# Variants of a nanobody against an oomycete TRM112-like protein

The target was the multifunctional methyltransferase subunit TRM112-like protein from Oomycota.

Target sequence: MRLLTHNMLVCNVKACADTAGRDVGVRPLNFPLRIVPEEMDGVVVLETQFSKSFMLHIMNSIDYQALAFTTKELNHPEVPVLPEQIPTDLSEQDELLRTIHRVIFDTNIVEGELVCNNCGRSYPVTNAVPNMLLEEDEL

Starting nanobody, numbered sequentially along the chain: EVQLVESGGGLVQPGGSLTLSCAASGFTFITTGMAWYRQAPGKKRELVAYINTWGRPQYMKSVKGRFTISRDNAKNSVYLQMNSLRAEDTAVYYCAAVHRYRGLRYWGQGTLVTVSS

Backbone model:
Amino acid sequence: MRLLTHNMLVCNVKACADTAGRDVGVRPLNFPLRIVPEEMDGVVVLETQFSKSFMLHIMNSIDYQALAFTTKELNHPEVPVLPEQIPTDLSEQDELLRTIHRVIFDTNIVEGELVCNNCGRSYPVTNAVPNMLLEEDEL
Amino acid sequence: EVQLVESGGGLVQPGGSLTLSCAASGFTFITTGMAWYRQAPGKKRELVAYINTWGRPQYMKSVKGRFTISRDNAKNSVYLQMNSLRAEDTAVYYCAAVHRYRGLRYWGQGTLVTVSS
């Protein structure tokens, strides 16, 4: 699972989701999910082709603050820690865009779990695939 | 300028122990994460252990419980205690400095560890 995909995942347990996002302007408590790699080899960095124009486009679709928090919490030597604040105009920020590309496209969670910080529900990641399926009593 | 000097490698029997040391200079050590990598003949260099700026260690699965990474900020040094050594641990071991925003930046020259009967 790429970190781009992780940036789009929330905890969907009914009881959790009902309590997660009650305050206006506050990040939902069920997002982002905490990444717990099996060990350091549960994270794999595989280089992909960089495109500046594509990166400028995709930045509009990601939650950057959640991504920056994720890189800090992940604490992996091959995954850069993103700055908490970035310029609003990224058109001249080539090095920063390459760093974000390494984080969202090149960084893969292959073994471990995703844990909701609101309710503690764990979602296993096996062979780079998150199991987001819920039990009947969680719906 | 930036220098990472590994030492403590050698020949050891299976089940034995070694302590690797890395002396660092030319950068602000206390704000820099430190790692050990290894490269066996004909294989890719692989991450073995990492220690962040506040001393939290992490390991690859195959060495967890056998290896211990530590740092001494007063001596600008990082260590790898290797216990219960196996033939597959035979490699050149490299110290590495990890820049916060750019990731892995600098390598040492390496120290050879040979695990053989």

All structures and binding effects described here were computed, not measured.

## 1. Y101R

Y101R was predicted to impair binding severely. In the binder's CDR3 loop, Y101 had rested against target P83, and with arginine the complex could not be modelled reliably. Aromatic rings suit proline's flat, nonpolar surface, and a flexible cation may have been a poor substitute.

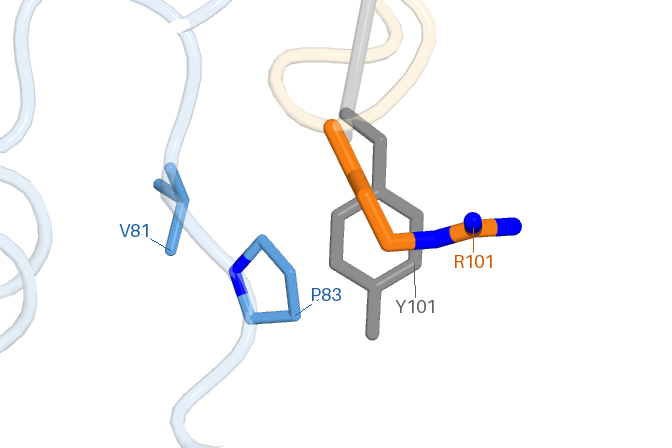
Y101R overlaid on the incumbent's pose, with the old side chain gray, the new one orange, and target V81 and P83 blue. Each close-up shows one of several predicted models, with close polar atoms joined by dashes; some don't hold up in repeat predictions, and the text doesn't count them.

## 2. Y50P+R100Y

Predicted affinity fell sharply with Y50P+R100Y. The binder's Y50, in CDR2, had covered target M40 and P77, while its R100, in CDR3, shared a backbone hydrogen bond with target V81. Proline can distort a strand, but no dependable structure emerged, and neither swap could be blamed alone.

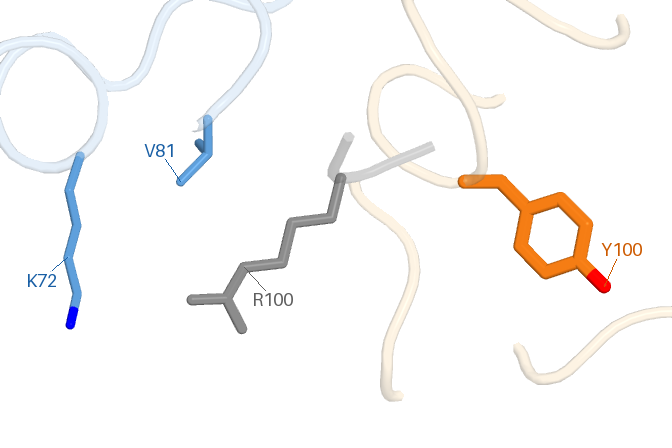
R100Y overlaid on the incumbent's pose, near target K72 and V81.

## 3. N52Y

The N52Y variant was predicted to bind far more weakly. N52 in CDR2 had lain against target N75. The variant's placement was uncertain, but a tyrosine ring may have been too large for that spot.

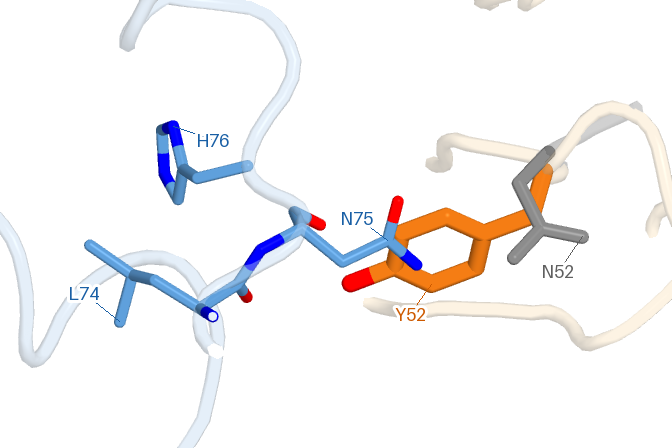
N52Y superimposed on the incumbent, with target L74, N75 and H76.

## 4. Y50L

With Y50L, predicted binding was much weaker. Leucine kept this CDR2 position hydrophobic, yet gave no convincing complex. Spanning target M40 and P77 probably took the breadth of the tyrosine side chain as well as its hydrophobicity.

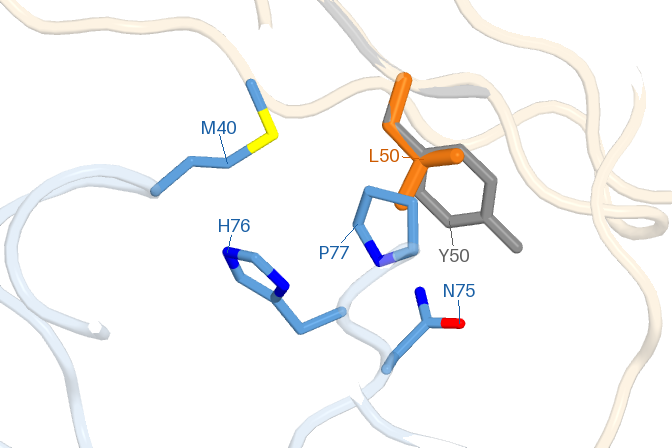
Y50L placed on the incumbent's pose, beside target M40, N75, H76 and P77.

## 5. Y59W

Predicted affinity was lower with Y59W. Y59 in CDR2 had been hydrogen-bonded to target M40, backbone to backbone. Tryptophan could in principle make the same bond, and its own placement was unreliable, so the contacts did not explain the loss.

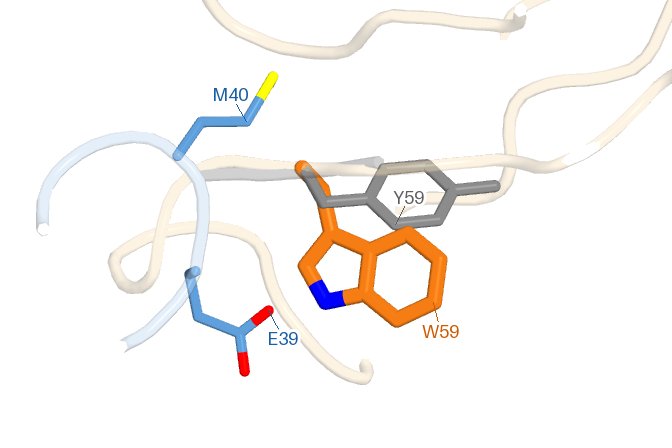
Y59W beside target E39 and M40.

## 6. Q58H+Y101S

Q58H+Y101S was predicted to impair binding greatly. The binder's Q58, in CDR2, had touched target M40 and hydrogen-bonded to the backbone of target N75, while its Y101 had met target P83. With both patches altered and no trustworthy model, their contributions could not be separated.

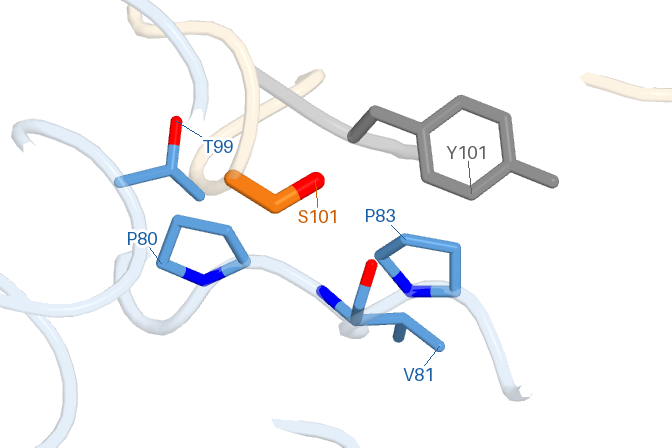
Y101S overlaid on the incumbent's pose, with target P80, V81, P83 and T99.

## 7. G103N

Predicted affinity rose with G103N, and this variant became the incumbent. Glycine in CDR3 had only grazed target P77, whereas asparagine settled against target P80. Binder N52 gained a hydrogen bond to target N75, and binder R100 reached both N75 and the backbone of target T71.

In exchange, binder Y101 left target P83, and binder R102 lost its salt bridge to target E95. Replacing a flexible glycine may have reseated the loop as well as adding contact surface.

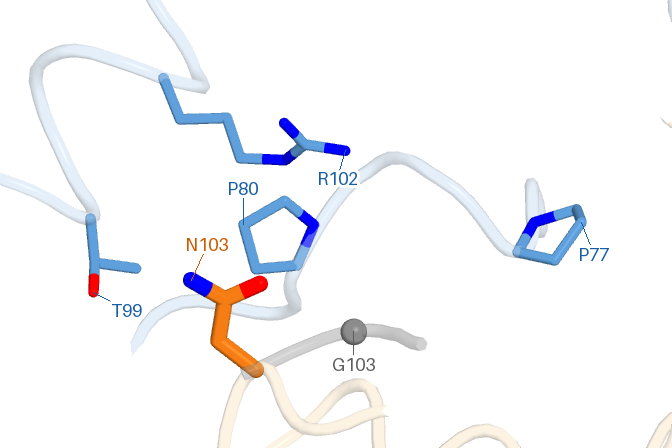
G103N among target P77, P80, T99 and R102.

## 8. Y50F+V98L

Predicted binding was far weaker with Y50F+V98L. Binder F50 kept target M40 and P77 but lost tyrosine's contact with N75, while L98 in CDR3 touched P77 as valine had. Hydrogen bonds from binder N52 and Q58 to target N75 disappeared, as did the one from binder R100 to target T71.

A new salt bridge between binder R105 and target E78 did not compensate. Either the missing hydroxyl or the larger leucine could have unsettled the site.

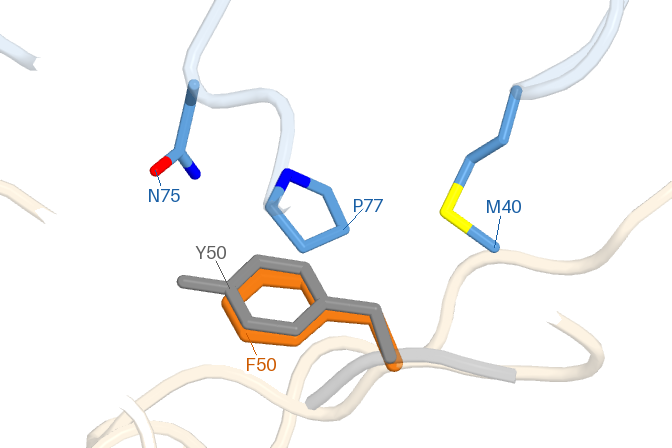
Y50F with target M40, N75 and P77.

## 9. Y59L+R105P

Y59L+R105P lowered predicted affinity steeply. Binder Y59 had made its backbone bond with target M40, and R105 in CDR3 had lain against target E78 while hydrogen-bonding to the backbone of P77. Proline donates no hydrogen bonds and restricts a loop, but without a reliable structure the cause stayed open.

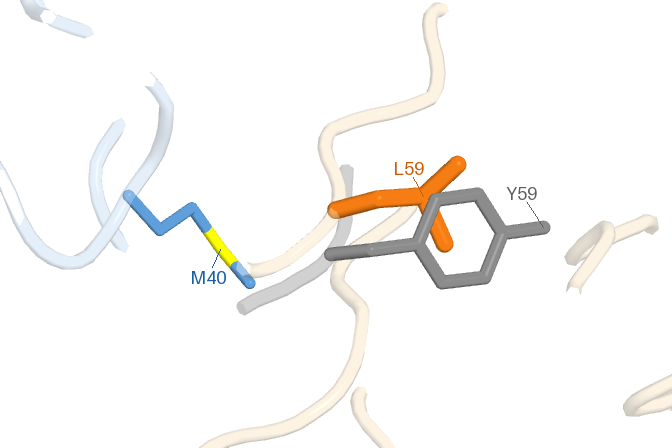
Y59L next to target M40.

## 10. R56F+Y59I

The R56F+Y59I variant was predicted to bind much more weakly. In CDR2, position 56 only brushed target N75 before and after, but I59 lost the backbone bond to target M40. Binder Y50 also left M40, and binder Q58 shifted its hydrogen bond to the backbone of N75. Branched isoleucine may have displaced this stretch, although it was not tested alone.

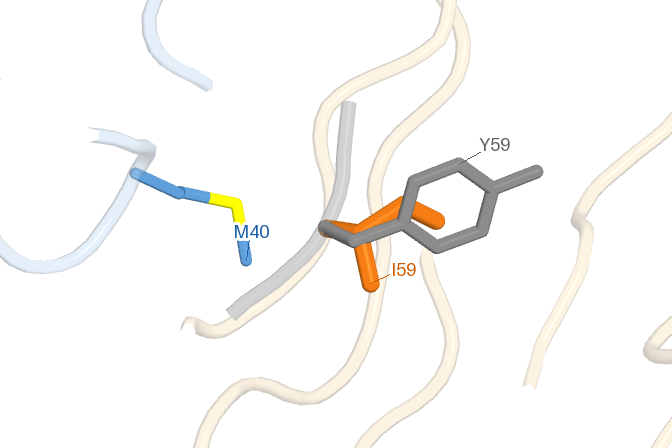
Y59I alongside target M40.

## 11. N52S+Y101W

Predicted affinity was far lower for N52S+Y101W. Binder N52 had hydrogen-bonded to target N75, and binder Y101 had leaned on target V81. Serine may have been too short or tryptophan too bulky, but the model was too uncertain to tell.

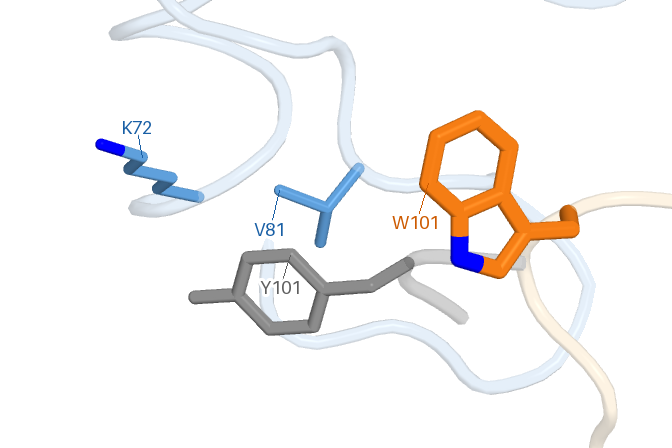
Y101W superimposed on the incumbent, near target K72 and V81.

## 12. Q58K

Q58K was predicted to impair binding heavily. The binder's glutamine had both contacted target M40 and hydrogen-bonded to target N75, and lysine yielded no credible complex. A neutral amide, able to donate and accept hydrogen bonds, probably suited this spot better than a positive charge.

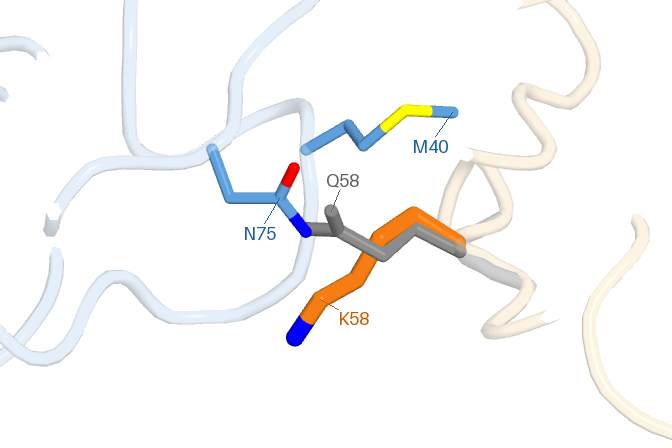
Q58K placed on the incumbent's pose, with target M40 and N75.

## 13. Y101E

Y101E left predicted affinity about unchanged and was not carried forward. Glutamate touched target V81 as tyrosine had. Binder N52 lost its hydrogen bond to target N75, and binder Q58 switched to that residue's backbone. In this incumbent, position 101 apparently did not need a ring.

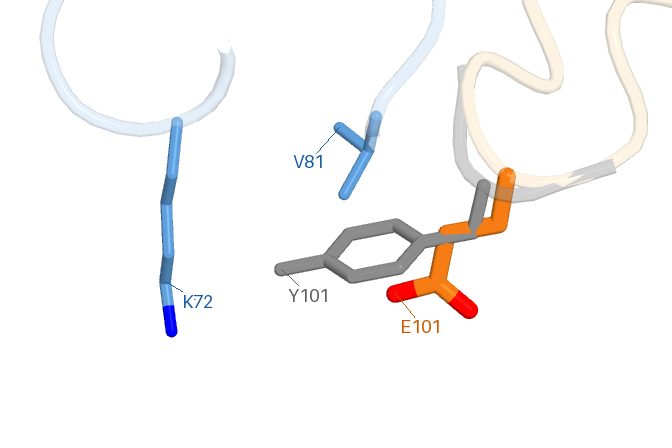
Y101E beside target K72 and V81.

## 14. N103Q

Predicted binding became much weaker with N103Q. The longer amide kept target P80 and added hydrogen bonds to target T99 and R102. However, binder R100 lost its backbone bond with target V81, and binder Q58 lost its bond to target N75. The extra reach may have shifted the binder, making local contacts at the expense of overall fit.

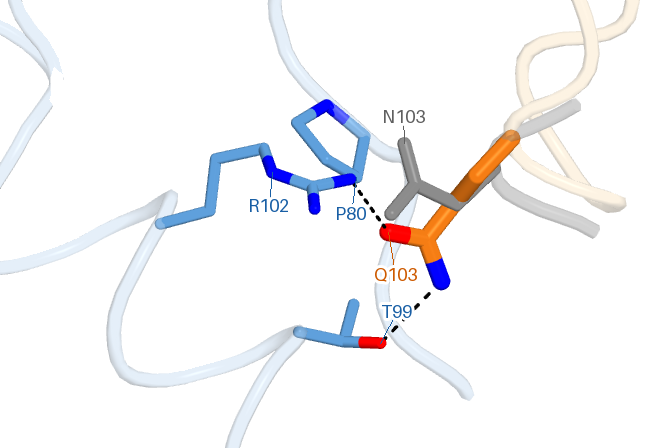
N103Q with target P80, T99 and R102.

## 15. Y50N

With Y50N, predicted affinity fell a long way. The binder's tyrosine had stretched across target M40, N75 and P77, and the variant could not be placed with confidence. Like leucine earlier, asparagine was probably too small to cover that surface.

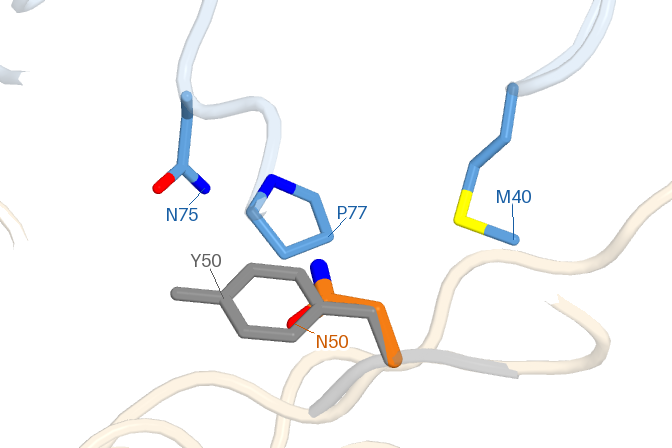
Y50N near target M40, N75 and P77.

## 16. R100G+N103Q

R100G+N103Q was predicted to bind far more weakly than the incumbent. Binder R100 had hydrogen-bonded to the backbones of target T71, H76 and V79 and lain along N75, H76 and V81. Glycine retained only the backbone bond with V81, while binder Q103 still touched target P80. Losing arginine's network plausibly hurt, but N103Q had already been very costly alone.

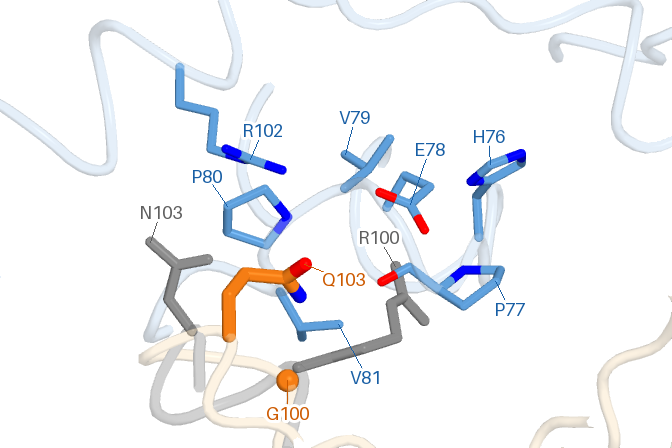
R100G+N103Q with target H76 through V81 and target R102.

## 17. T32D

T32D was predicted to improve binding and joined G103N in the incumbent. Neither residue at this CDR1 position made lasting contact with the target. Elsewhere, binder N52 and R56 closed against target N75, and binder R100 met target P80. The bond from binder Q58 to N75 was lost, as were R100's backbone bond and Y101's contact with target V81. The benefit was presumably indirect, and these mixed changes did not explain it.

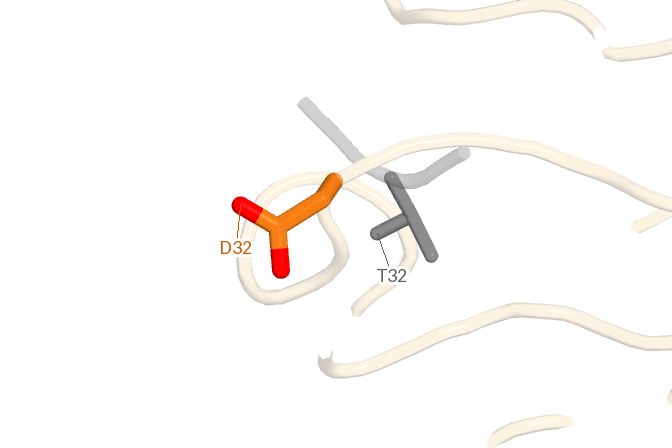
T32D, with no target residue close enough to draw.

## 18. W54G+R56Q

The W54G+R56Q variant was predicted to bind more tightly, and both CDR2 swaps were kept. Position 54 had no persistent target contact in either form, and Q56 only skimmed target N75, where arginine had rested. No contact was gained to account for the result, and neither swap could be credited separately.

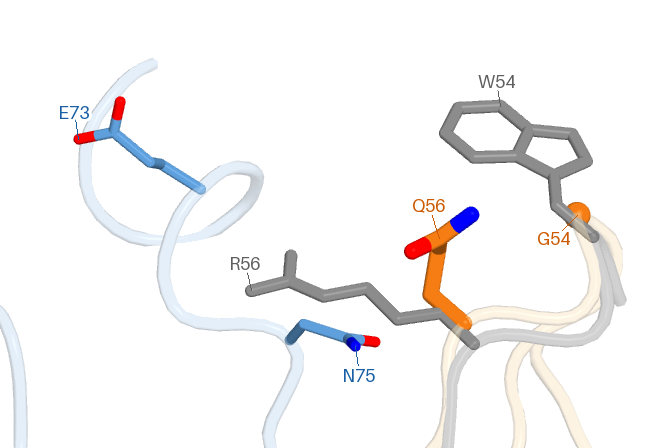
W54G+R56Q with target E73 and N75.

## The resulting design

The best design overall carried T32D+W54G+R56Q+G103N. Its predicted binding was far stronger than that of the starting nanobody, and its interface was modelled with confidence.

Final sequence: EVQLVESGGGLVQPGGSLTLSCAASGFTFITDGMAWYRQAPGKKRELVAYINTGGQPQYMKSVKGRFTISRDNAKNSVYLQMNSLRAEDTAVYYCAAVHRYRNLRYWGQGTLVTVSS

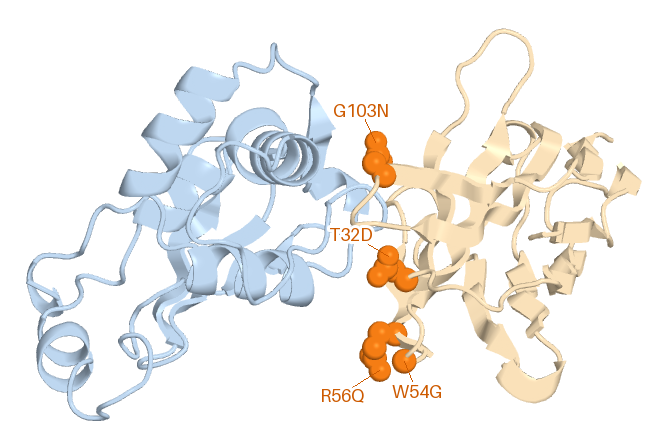
The whole final complex, with the target pale blue, the binder pale orange, and side chains that differ from the start as orange spheres.

## What this target wants from a binder

The predictions favored broad coverage of target M40 and P77, with neutral hydrogen-bonding groups near target N75. On the binder, that meant tyrosine at 50, asparagine at 52 and glutamine at 58, supported by hydrophobic L47, M60 and V98. Binder Y59 paired its backbone with target M40, while framework K61 and K64, never varied, formed salt bridges with target E38 and E39.

In CDR3, the favored design used arginines at 100 and 105 to hydrogen-bond to the target's backbone, and another at 102 to pair with target E95. Asparagine at 103, which finally bonded to target R102, outperformed both glycine and glutamine. Binder Y101 ended against target P83, E95, L96 and T99, although glutamate had been tolerated in an earlier incumbent. Away from the main contacts, the predictions favored D32 and the combination of G54 and Q56.

They argued against smaller side chains at 50, a bulky ring at 52, positive charge at 58 or 101, replacing Y59, and lengthening the amide at 103.